The target was an RNA polymerase sigma factor from Paenibacillus.

Target sequence: MCCEEQWMLRCRSGDKDAFYKLVEPYLDRVYSTSTAILRSTHLAEDAVQNAMIEAYQAIMNGKEIRNFGSWFKKVAAMRAMDLARKRSRLSKRTADFGEWEPVDHQRQPVDTMLENEEKSLLFAQVMSLPIRYRSVILLYYYQEMSLDEISEVLGVKKGTVKSRLHTARSKLLKLQQSNHSKRVIFHV

Starting minibinder sequence: DDDDDDDDNYMIKMDLFIRAVFVLLRKGDDMSDEEFQKILKKIQELAKKIIEEAEKYLEKVLNI

Predicted starting complex, target first:
């Protein structure tokens, strides 16, 4: 229970191994979440790297962090969204990157995204959603963030987070129905 | 009259279904086989109920 506080104190004393012990429990989920949001392992690595640098600096500057895990997950999500917004701006200037273009890009989002989630149909369906919907699903259900935390990460009002979650659930329901092409006509 | 409650009901079931799948994604490697199968059965039950309710709702909307 106090291990994280002890790791932070050792980190401030210059023990870089303490820092890695502190972040290590969260890296896999933070990386998986970032990869799913960004549909890019390269950008996800950058987001996680940026989050680790920010966390290290915050600790070394004496920031008090009551719940490191929750704080670090939020930082990593915010860095992932920064990269998503930067990519969106660049795509708008050069081409509409929000659309999947089968011609020029040799990026393999399907291959990249299949690493840990290949075994779950629902996760693949989440990955198929537009970023504004897949991000709220992943932050809410996978990272277990509060609506207030998601509002902060995305820079939208809490009501918008609620609305996006509702819409995302509806879209996932429709995808579930189309995959289970079972139709029972029932006359009573 | 009773049909109006179903929209909220299956959104609740959809919420629970998504939560259960993400429990397996977060913790599946650390679970016993018994715990894993229990959650998997819950997911399957919710999926079946969601599909049945959606088909019932669709019949009502389309007058089938």
């Amino acid at each position: 229970m106090c291990c994280e506080e002890q790791w932070m104190l050792r980190c401030r004393s210059g023990d870089k191994d303490a820092f890695y012990k502190l972040v290590e429990p969260y890296l896999d989920r933070v990386y998986s979440t970032s990869t799913a949001i960004l549909r890019s392992t390269h950008l996800a690595e950058d987001a996680v790297q940026n989050a680790m640098i920010e966390a290290y600096q915050a600790i070394m500057n004496g920031k008090e962090i009551r719940n490191f895990g929750s704080w670090f997950k939020k930082v990593a999500a915010m860095r992932a969204m920064d990269l998503a917004r930067k990519r969106s701006r660049l795509s708008k200037r050069t081409a509409d990157f929000g659309e999947w273009e089968p011609v020029d890009h040799q990026r393999q989002p399907v291959d990249t995204m299949l690493e840990n989630e290949e075994k779950s149909l629902l996760f693949a369906q989440v990955m198929s959603l537009p970023i504004r919907y897949r991000s709220v699903i992943l932050l809410y259900y996978y990272q277990e963030m509060s609506l207030d935390e998601i509002s902060e990460v995305l820079g939208v009002k809490k009501g918008t987070v609620k609305s996006r979650l509702h819409t995302a659930r509806s879209k996932l329901l429709k995808l579930q129905q189309s995959n289970h092409s079972k139709r029972v006509i029932f006359h009573v | 009259d009773d049909d109006d409650d179903d929209d909220d009901n299956y959104m609740i079931k959809m919420d629970l279904f998504i939560r259960a799948v993400f429990v397996l994604l977060r913790k599946g490697d650390d679970m016993s086989d018994e715990e894993f199968q229990k959650i998997l059965k819950k997911i399957q039950e919710l999926a079946k109920k969601i599909i049945e309710e959606a088909e019932k709702y669709l019949e009502k909307v389309l007058n089938i």

All structures and binding outcomes described here were computed, not measured.

## Mutant 1: Tyr10Lys/Arg26Tyr

In the binder's first helix, Tyr10 rested against target Leu173. Arg26 lay near target Arg29 and Tyr142, formed a salt bridge with Glu144 and hydrogen-bonded to the Tyr141 backbone. The mutant was inferior by the score, so the starting design remained the template. Lys10 still touched Leu173, and Tyr26 gained a hydrogen bond to Arg29 but lost the links to Glu144 and Tyr141. That loss may have mattered, although neither mutation was isolated.

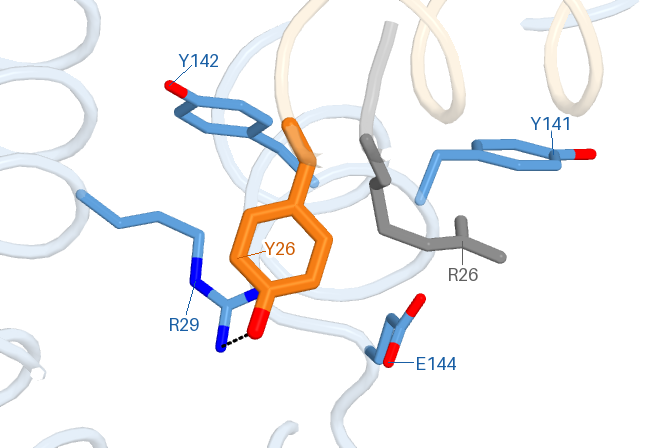
Arg26Tyr, with the old side chain in gray, the new one in orange, and target Arg29, Tyr141, Tyr142 and Glu144 in blue. Dashes in these pictures mark polar contacts in a single prediction; the description keeps to bonds found in a majority of the models.

## Mutant 2: Ile18Leu/Ala54Gly

Binder Ile18, in the first helix, packed against target Leu122, Tyr141 and Leu172, while Ala54, in the second, touched target Gln177. The pair was predicted to diminish binding and was dropped. No reliable bound structure emerged. Leucine may have fitted the hydrophobic patch less well, or glycine may have loosened the helix.

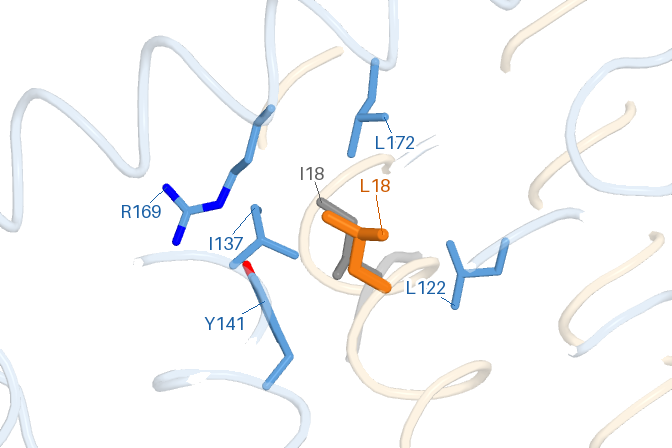
Ile18Leu among target Leu122, Ile137, Tyr141, Arg169 and Leu172.

## Mutant 3: Ala47Arg

Ala47, in the binder's second helix, had no stable contact with the target. Its replacement was predicted to boost binding, and this mutant became the template. Arg47 hydrogen-bonded to target Gln176 and Asn179, probably because its long side chain reached amides that alanine could not. Binder Ile18 and Ile50 also gained packing against target Arg169 and Leu173, respectively.

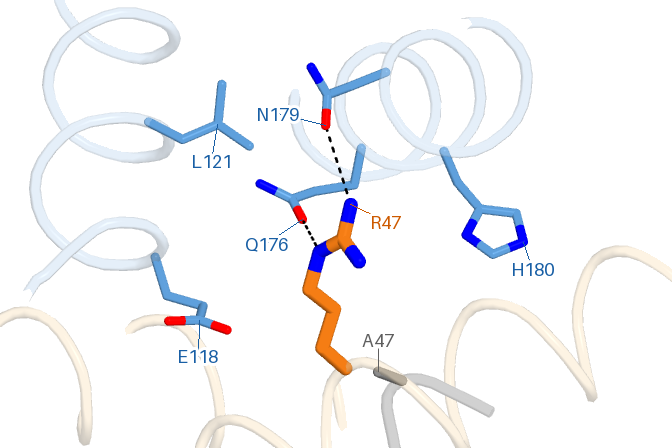
Ala47Arg near target Gln176, Asn179 and His180.

## Mutant 4: Asp15Phe/Val21Asp

In the binder's first helix, Asp15 formed a salt bridge with target Arg169 and a hydrogen bond with Tyr141. Val21 packed against target Lys119 and Leu122. The mutant was far inferior by the score, and the template was kept. Its placement on the target was uncertain. Phenylalanine could supply neither of aspartate's polar interactions, and Asp21 would have put a charge against a leucine, so either could have been responsible.

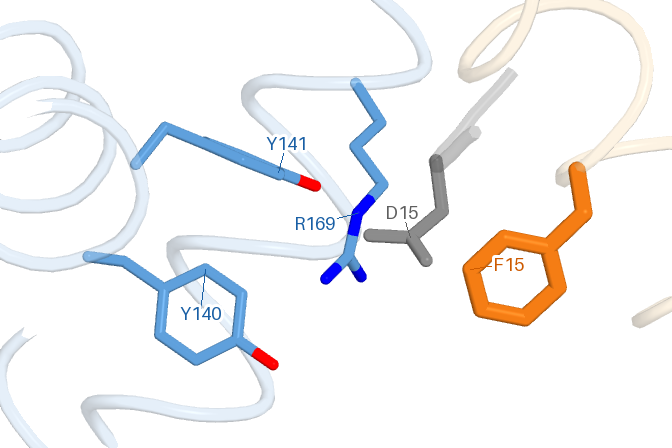
Asp15Phe, laid onto the earlier design's pose, with target Tyr140, Tyr141 and Arg169.

## Mutant 5: Asp15Glu/Arg19Trp

Binder Asp15 engaged target Tyr141 and Arg169. One turn along the helix, Arg19 hydrogen-bonded to target Tyr140 and lay against Tyr141. Predicted binding diminished sharply, and the mutations were discarded. The complex could not be modelled with confidence. Glutamate kept the charge but may have been too long, while tryptophan may have been unable to reproduce arginine's bond to Tyr140.

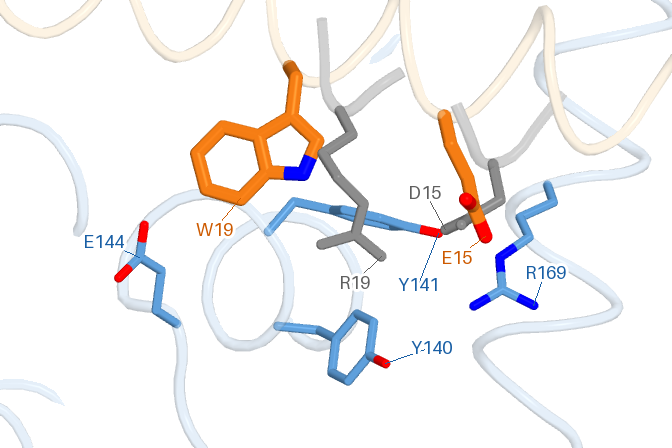
Asp15Glu/Arg19Trp beside target Tyr140, Tyr141, Glu144 and Arg169.

## Mutant 6: Phe17Tyr/Leu24Glu

Both positions lay in the binder's first helix, where Phe17 packed against target Leu122 and Gln176 and Leu24 only grazed Lys119. This mutant scored as far inferior and was not retained. It yielded no dependable binding mode. Both mutations added polarity to nonpolar positions, which may have disturbed the interface or the binder's own fold.

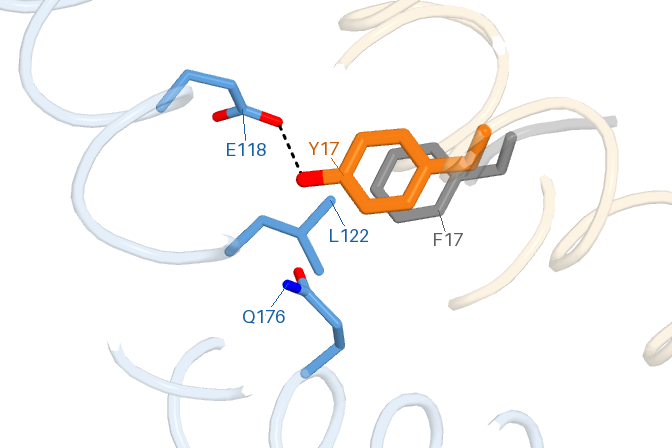
Phe17Tyr with target Glu118, Leu122 and Gln176.

## Mutant 7: Phe22Thr/Ile51Phe

Phe22, in the binder's first helix, sat against target Ile137, Leu138, Tyr141 and Tyr142. Ile51, in the second, contacted target His180. The mutations were predicted to diminish binding greatly, leaving the template unchanged. No trustworthy complex was obtained. Threonine was probably too small and polar for the hydrophobic pocket, though the added bulk at position 51 could also have contributed.

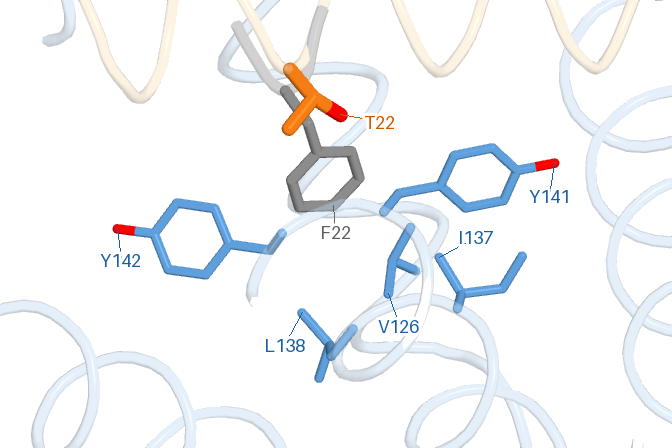
Phe22Thr with target Val126, Ile137, Leu138, Tyr141 and Tyr142.

## Mutant 8: Arg19Phe

This mutation alone replaced binder Arg19, which hydrogen-bonded to target Tyr140 and packed on Tyr141. The result was far inferior by the score and was set aside. Phe19 still lay against Tyr141, but the bond to Tyr140 disappeared, as did that between binder Arg47 and target Asn179. Together with mutant 5, this suggested that an aromatic ring could not substitute for arginine's flexible, charged hydrogen-bond donor.

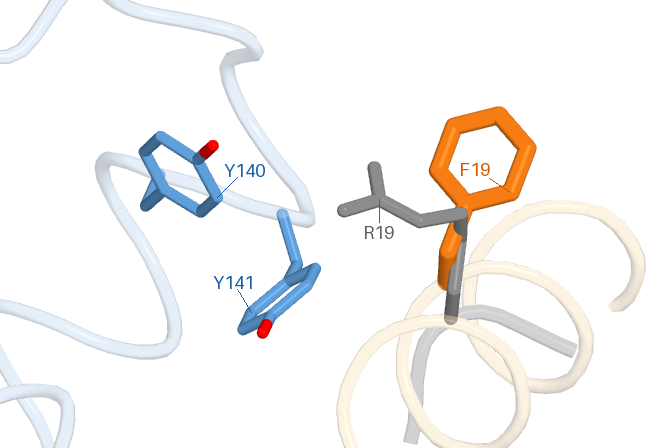
Arg19Phe next to target Tyr140 and Tyr141.

## Mutant 9: Arg26Tyr/Phe36Asn

Binder Arg26 bonded to target Glu144 and the Tyr141 backbone, while Phe36, in the second helix, brushed target Asn116. Binding was predicted to diminish, and the template stood. Tyr26 again exchanged those bonds for one to target Arg29. Asn36 made no lasting contact, and binder Ile18 lost its packing on target Arg169. The resemblance to mutant 1 pointed to position 26 without proving it responsible.

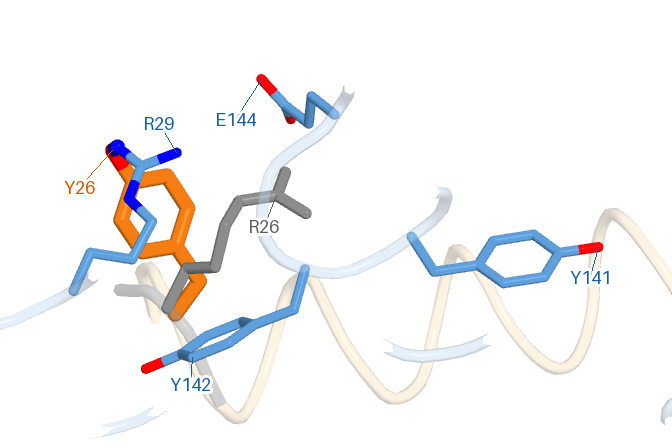
Arg26Tyr with target Arg29, Tyr141, Tyr142 and Glu144.

## Mutant 10: Phe17Leu/Arg26Asp

Binder Phe17 lay against target Leu122 and Gln176, and Arg26 sat between the like charge of target Arg29 and the opposite charge of Glu144. By the score the mutant was inferior, and it was not carried forward. Leu17 made only glancing contact. Asp26 formed a salt bridge with Arg29, but lay close to the like-charged Glu144 and lost the Tyr141 backbone bond.

Elsewhere, binder Met14, Ile18 and Ile50 gained contacts with target Gln176, Ile137 and Gln177, respectively, while binder Arg47 lost its bond to Asn179. As with tyrosine, pairing with Arg29 seemed a poor exchange for arginine's bonds, although weaker packing at position 17 could also explain the result.

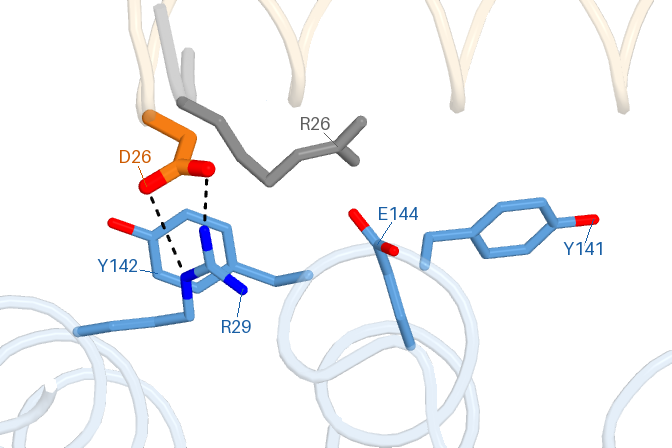
Arg26Asp with target Arg29, Tyr141, Tyr142 and Glu144.

## Mutant 11: Leu24Arg

Leu24, in the binder's first helix, made only marginal contact with target Lys119. Arginine there was predicted to diminish binding severely and was rejected. No reliable pose was found, and the slight original contact did not explain so large an effect. Repulsion from Lys119 was possible, but the oppositely charged glutamate had also appeared in a far inferior mutant. A need for nonpolar packing, perhaps within the binder, fitted both.

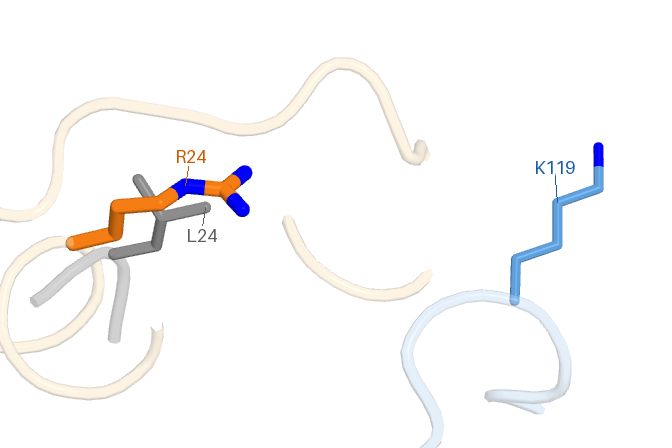
Leu24Arg beside target Lys119.

## Mutant 12: Phe22Ile/Leu24Gly

Binder Phe22 occupied the pocket formed by target Ile137, Leu138, Tyr141 and Tyr142, and Leu24 skimmed target Lys119. The mutant proved far inferior by the score, so the template was retained. Its bound arrangement was uncertain. Isoleucine, like threonine, may have underfilled the pocket, while glycine removed a nonpolar side chain and could have destabilized the helix. Their effects could not be separated.

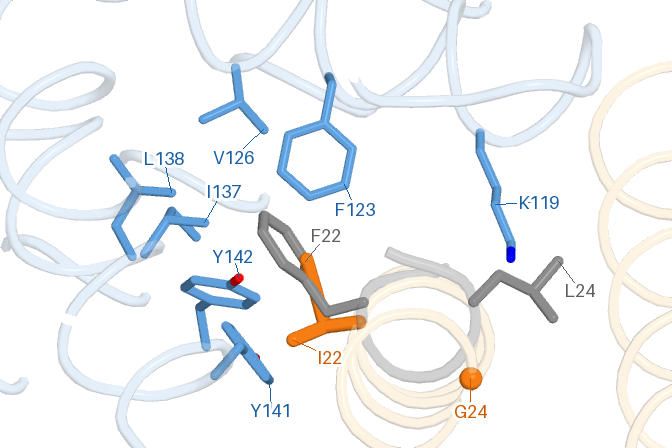
Phe22Ile/Leu24Gly with target Lys119, Phe123, Ile137, Leu138, Tyr141 and Tyr142.

## Mutant 13: Gln44Arg/Leu58Asp

In the binder's second helix, Gln44 lightly touched target Glu118 and Leu58 had no persistent target contact. The mutant was superior by the score and became the new template. Arg44 packed against Glu118 and formed a salt bridge with it, while Asp58 just reached target Gln177. The charge pairing was a plausible cause, but replacing a possibly exposed leucine may also have helped.

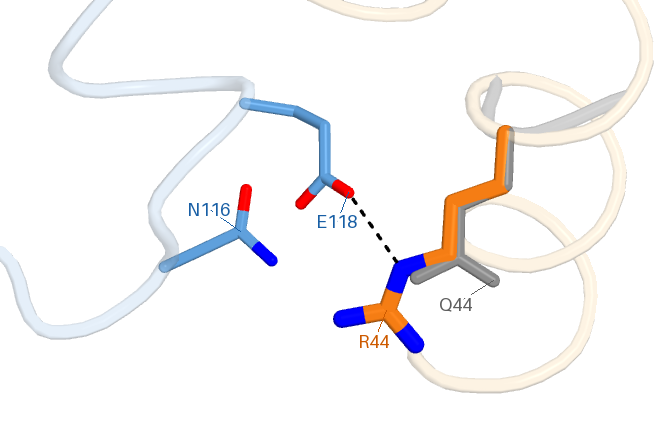
Gln44Arg near target Asn116 and Glu118.

## Mutant 14: Leu40Ser/Glu55Asn

Along the same binder helix, Leu40 grazed target Asn116 and Glu118, and Glu55 loosely contacted target Gln177, His180 and Ser181. These mutations were predicted to boost binding, and both entered the template. Ser40 hydrogen-bonded to Asn116 and Asn55 to Gln177. Binder Leu24 now packed against target Asn116 and Lys119, and binder Phe36 against target Leu114, although Arg44 lost its salt bridge. The shorter polar side chains may have suited the target's amides and let neighboring residues settle closer.

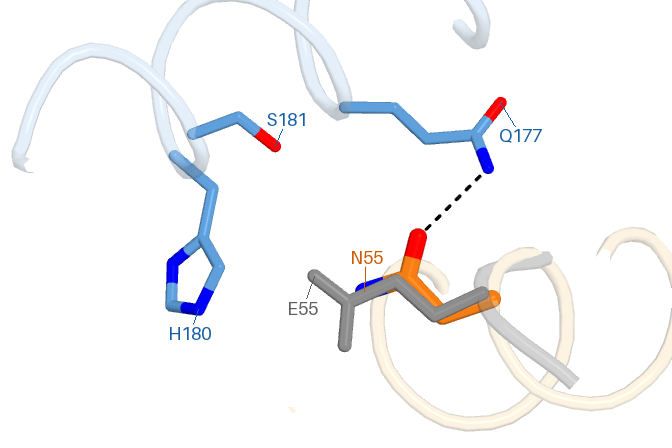
Glu55Asn with target Gln177, His180 and Ser181.

## Mutant 15: Met11Gln/Ile64Gln

Met11, in the binder's first helix, packed against target Arg169 and Ser170, whereas the terminal Ile64 had no regular target contact. The mutant was comparable by the score, and the template was left as it was. Gln11 hydrogen-bonded to Arg169, Ser170 and the backbone of target His166, and binder Met14 gained contact with Arg169. Gln64 remained unengaged. The new bonds may only have offset the cost of removing water from polar groups.

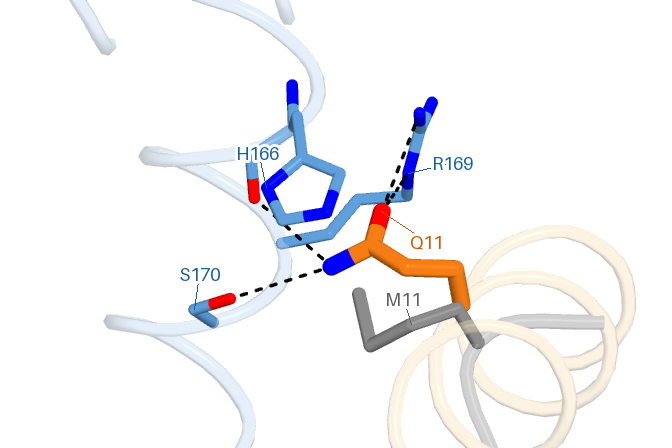
Met11Gln with target His166, Arg169 and Ser170.

## Final design and target preferences

The best design was mutant 14, which carried Leu40Ser/Gln44Arg/Ala47Arg/Glu55Asn/Leu58Asp, all in the second helix. It was far superior to the starting design by the score, and its interface was predicted with confidence.

Final sequence: DDDDDDDDNYMIKMDLFIRAVFVLLRKGDDMSDEEFQKISKKIRELRKKIIEEANKYDEKVLNI

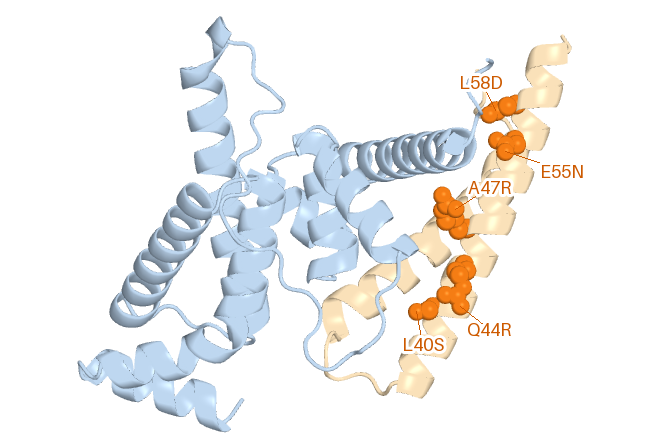
The final complex, with the target in pale blue, the binder in pale orange and side chains that differ from the start as orange spheres.

The predictions favored preserving the binder's first helix. Its nonpolar Met14, Phe17, Ile18 and Val21 covered the target surface around Leu122, Leu172 and Leu173, and a large aromatic residue at position 22 suited the pocket by target Ile137 and Tyr142. Around this core they favored binder Asp15 for target Arg169 and Tyr141, Arg19 for target Tyr140, and Arg26 for target Glu144 and the Tyr141 backbone. Leucine was preferred at position 24, while position 11 tolerated glutamine.

On the second helix, the predictions favored polar side chains able to reach the target's amides. The clearest case was binder Arg47, bonded to target Gln176 and Asn179. Binder Ser40 bonded to target Asn116, Asn55 and Asp58 bonded to target Gln177, and Arg44 lay against target Glu118, though these were introduced only in pairs.

The predictions argued most directly against phenylalanine at binder position 19 and arginine at 24. Paired mutations also suggested avoiding smaller residues at 22, added polarity at 17 or 21, glycine in the helices, and replacement of Asp15, Ile18 or Arg26.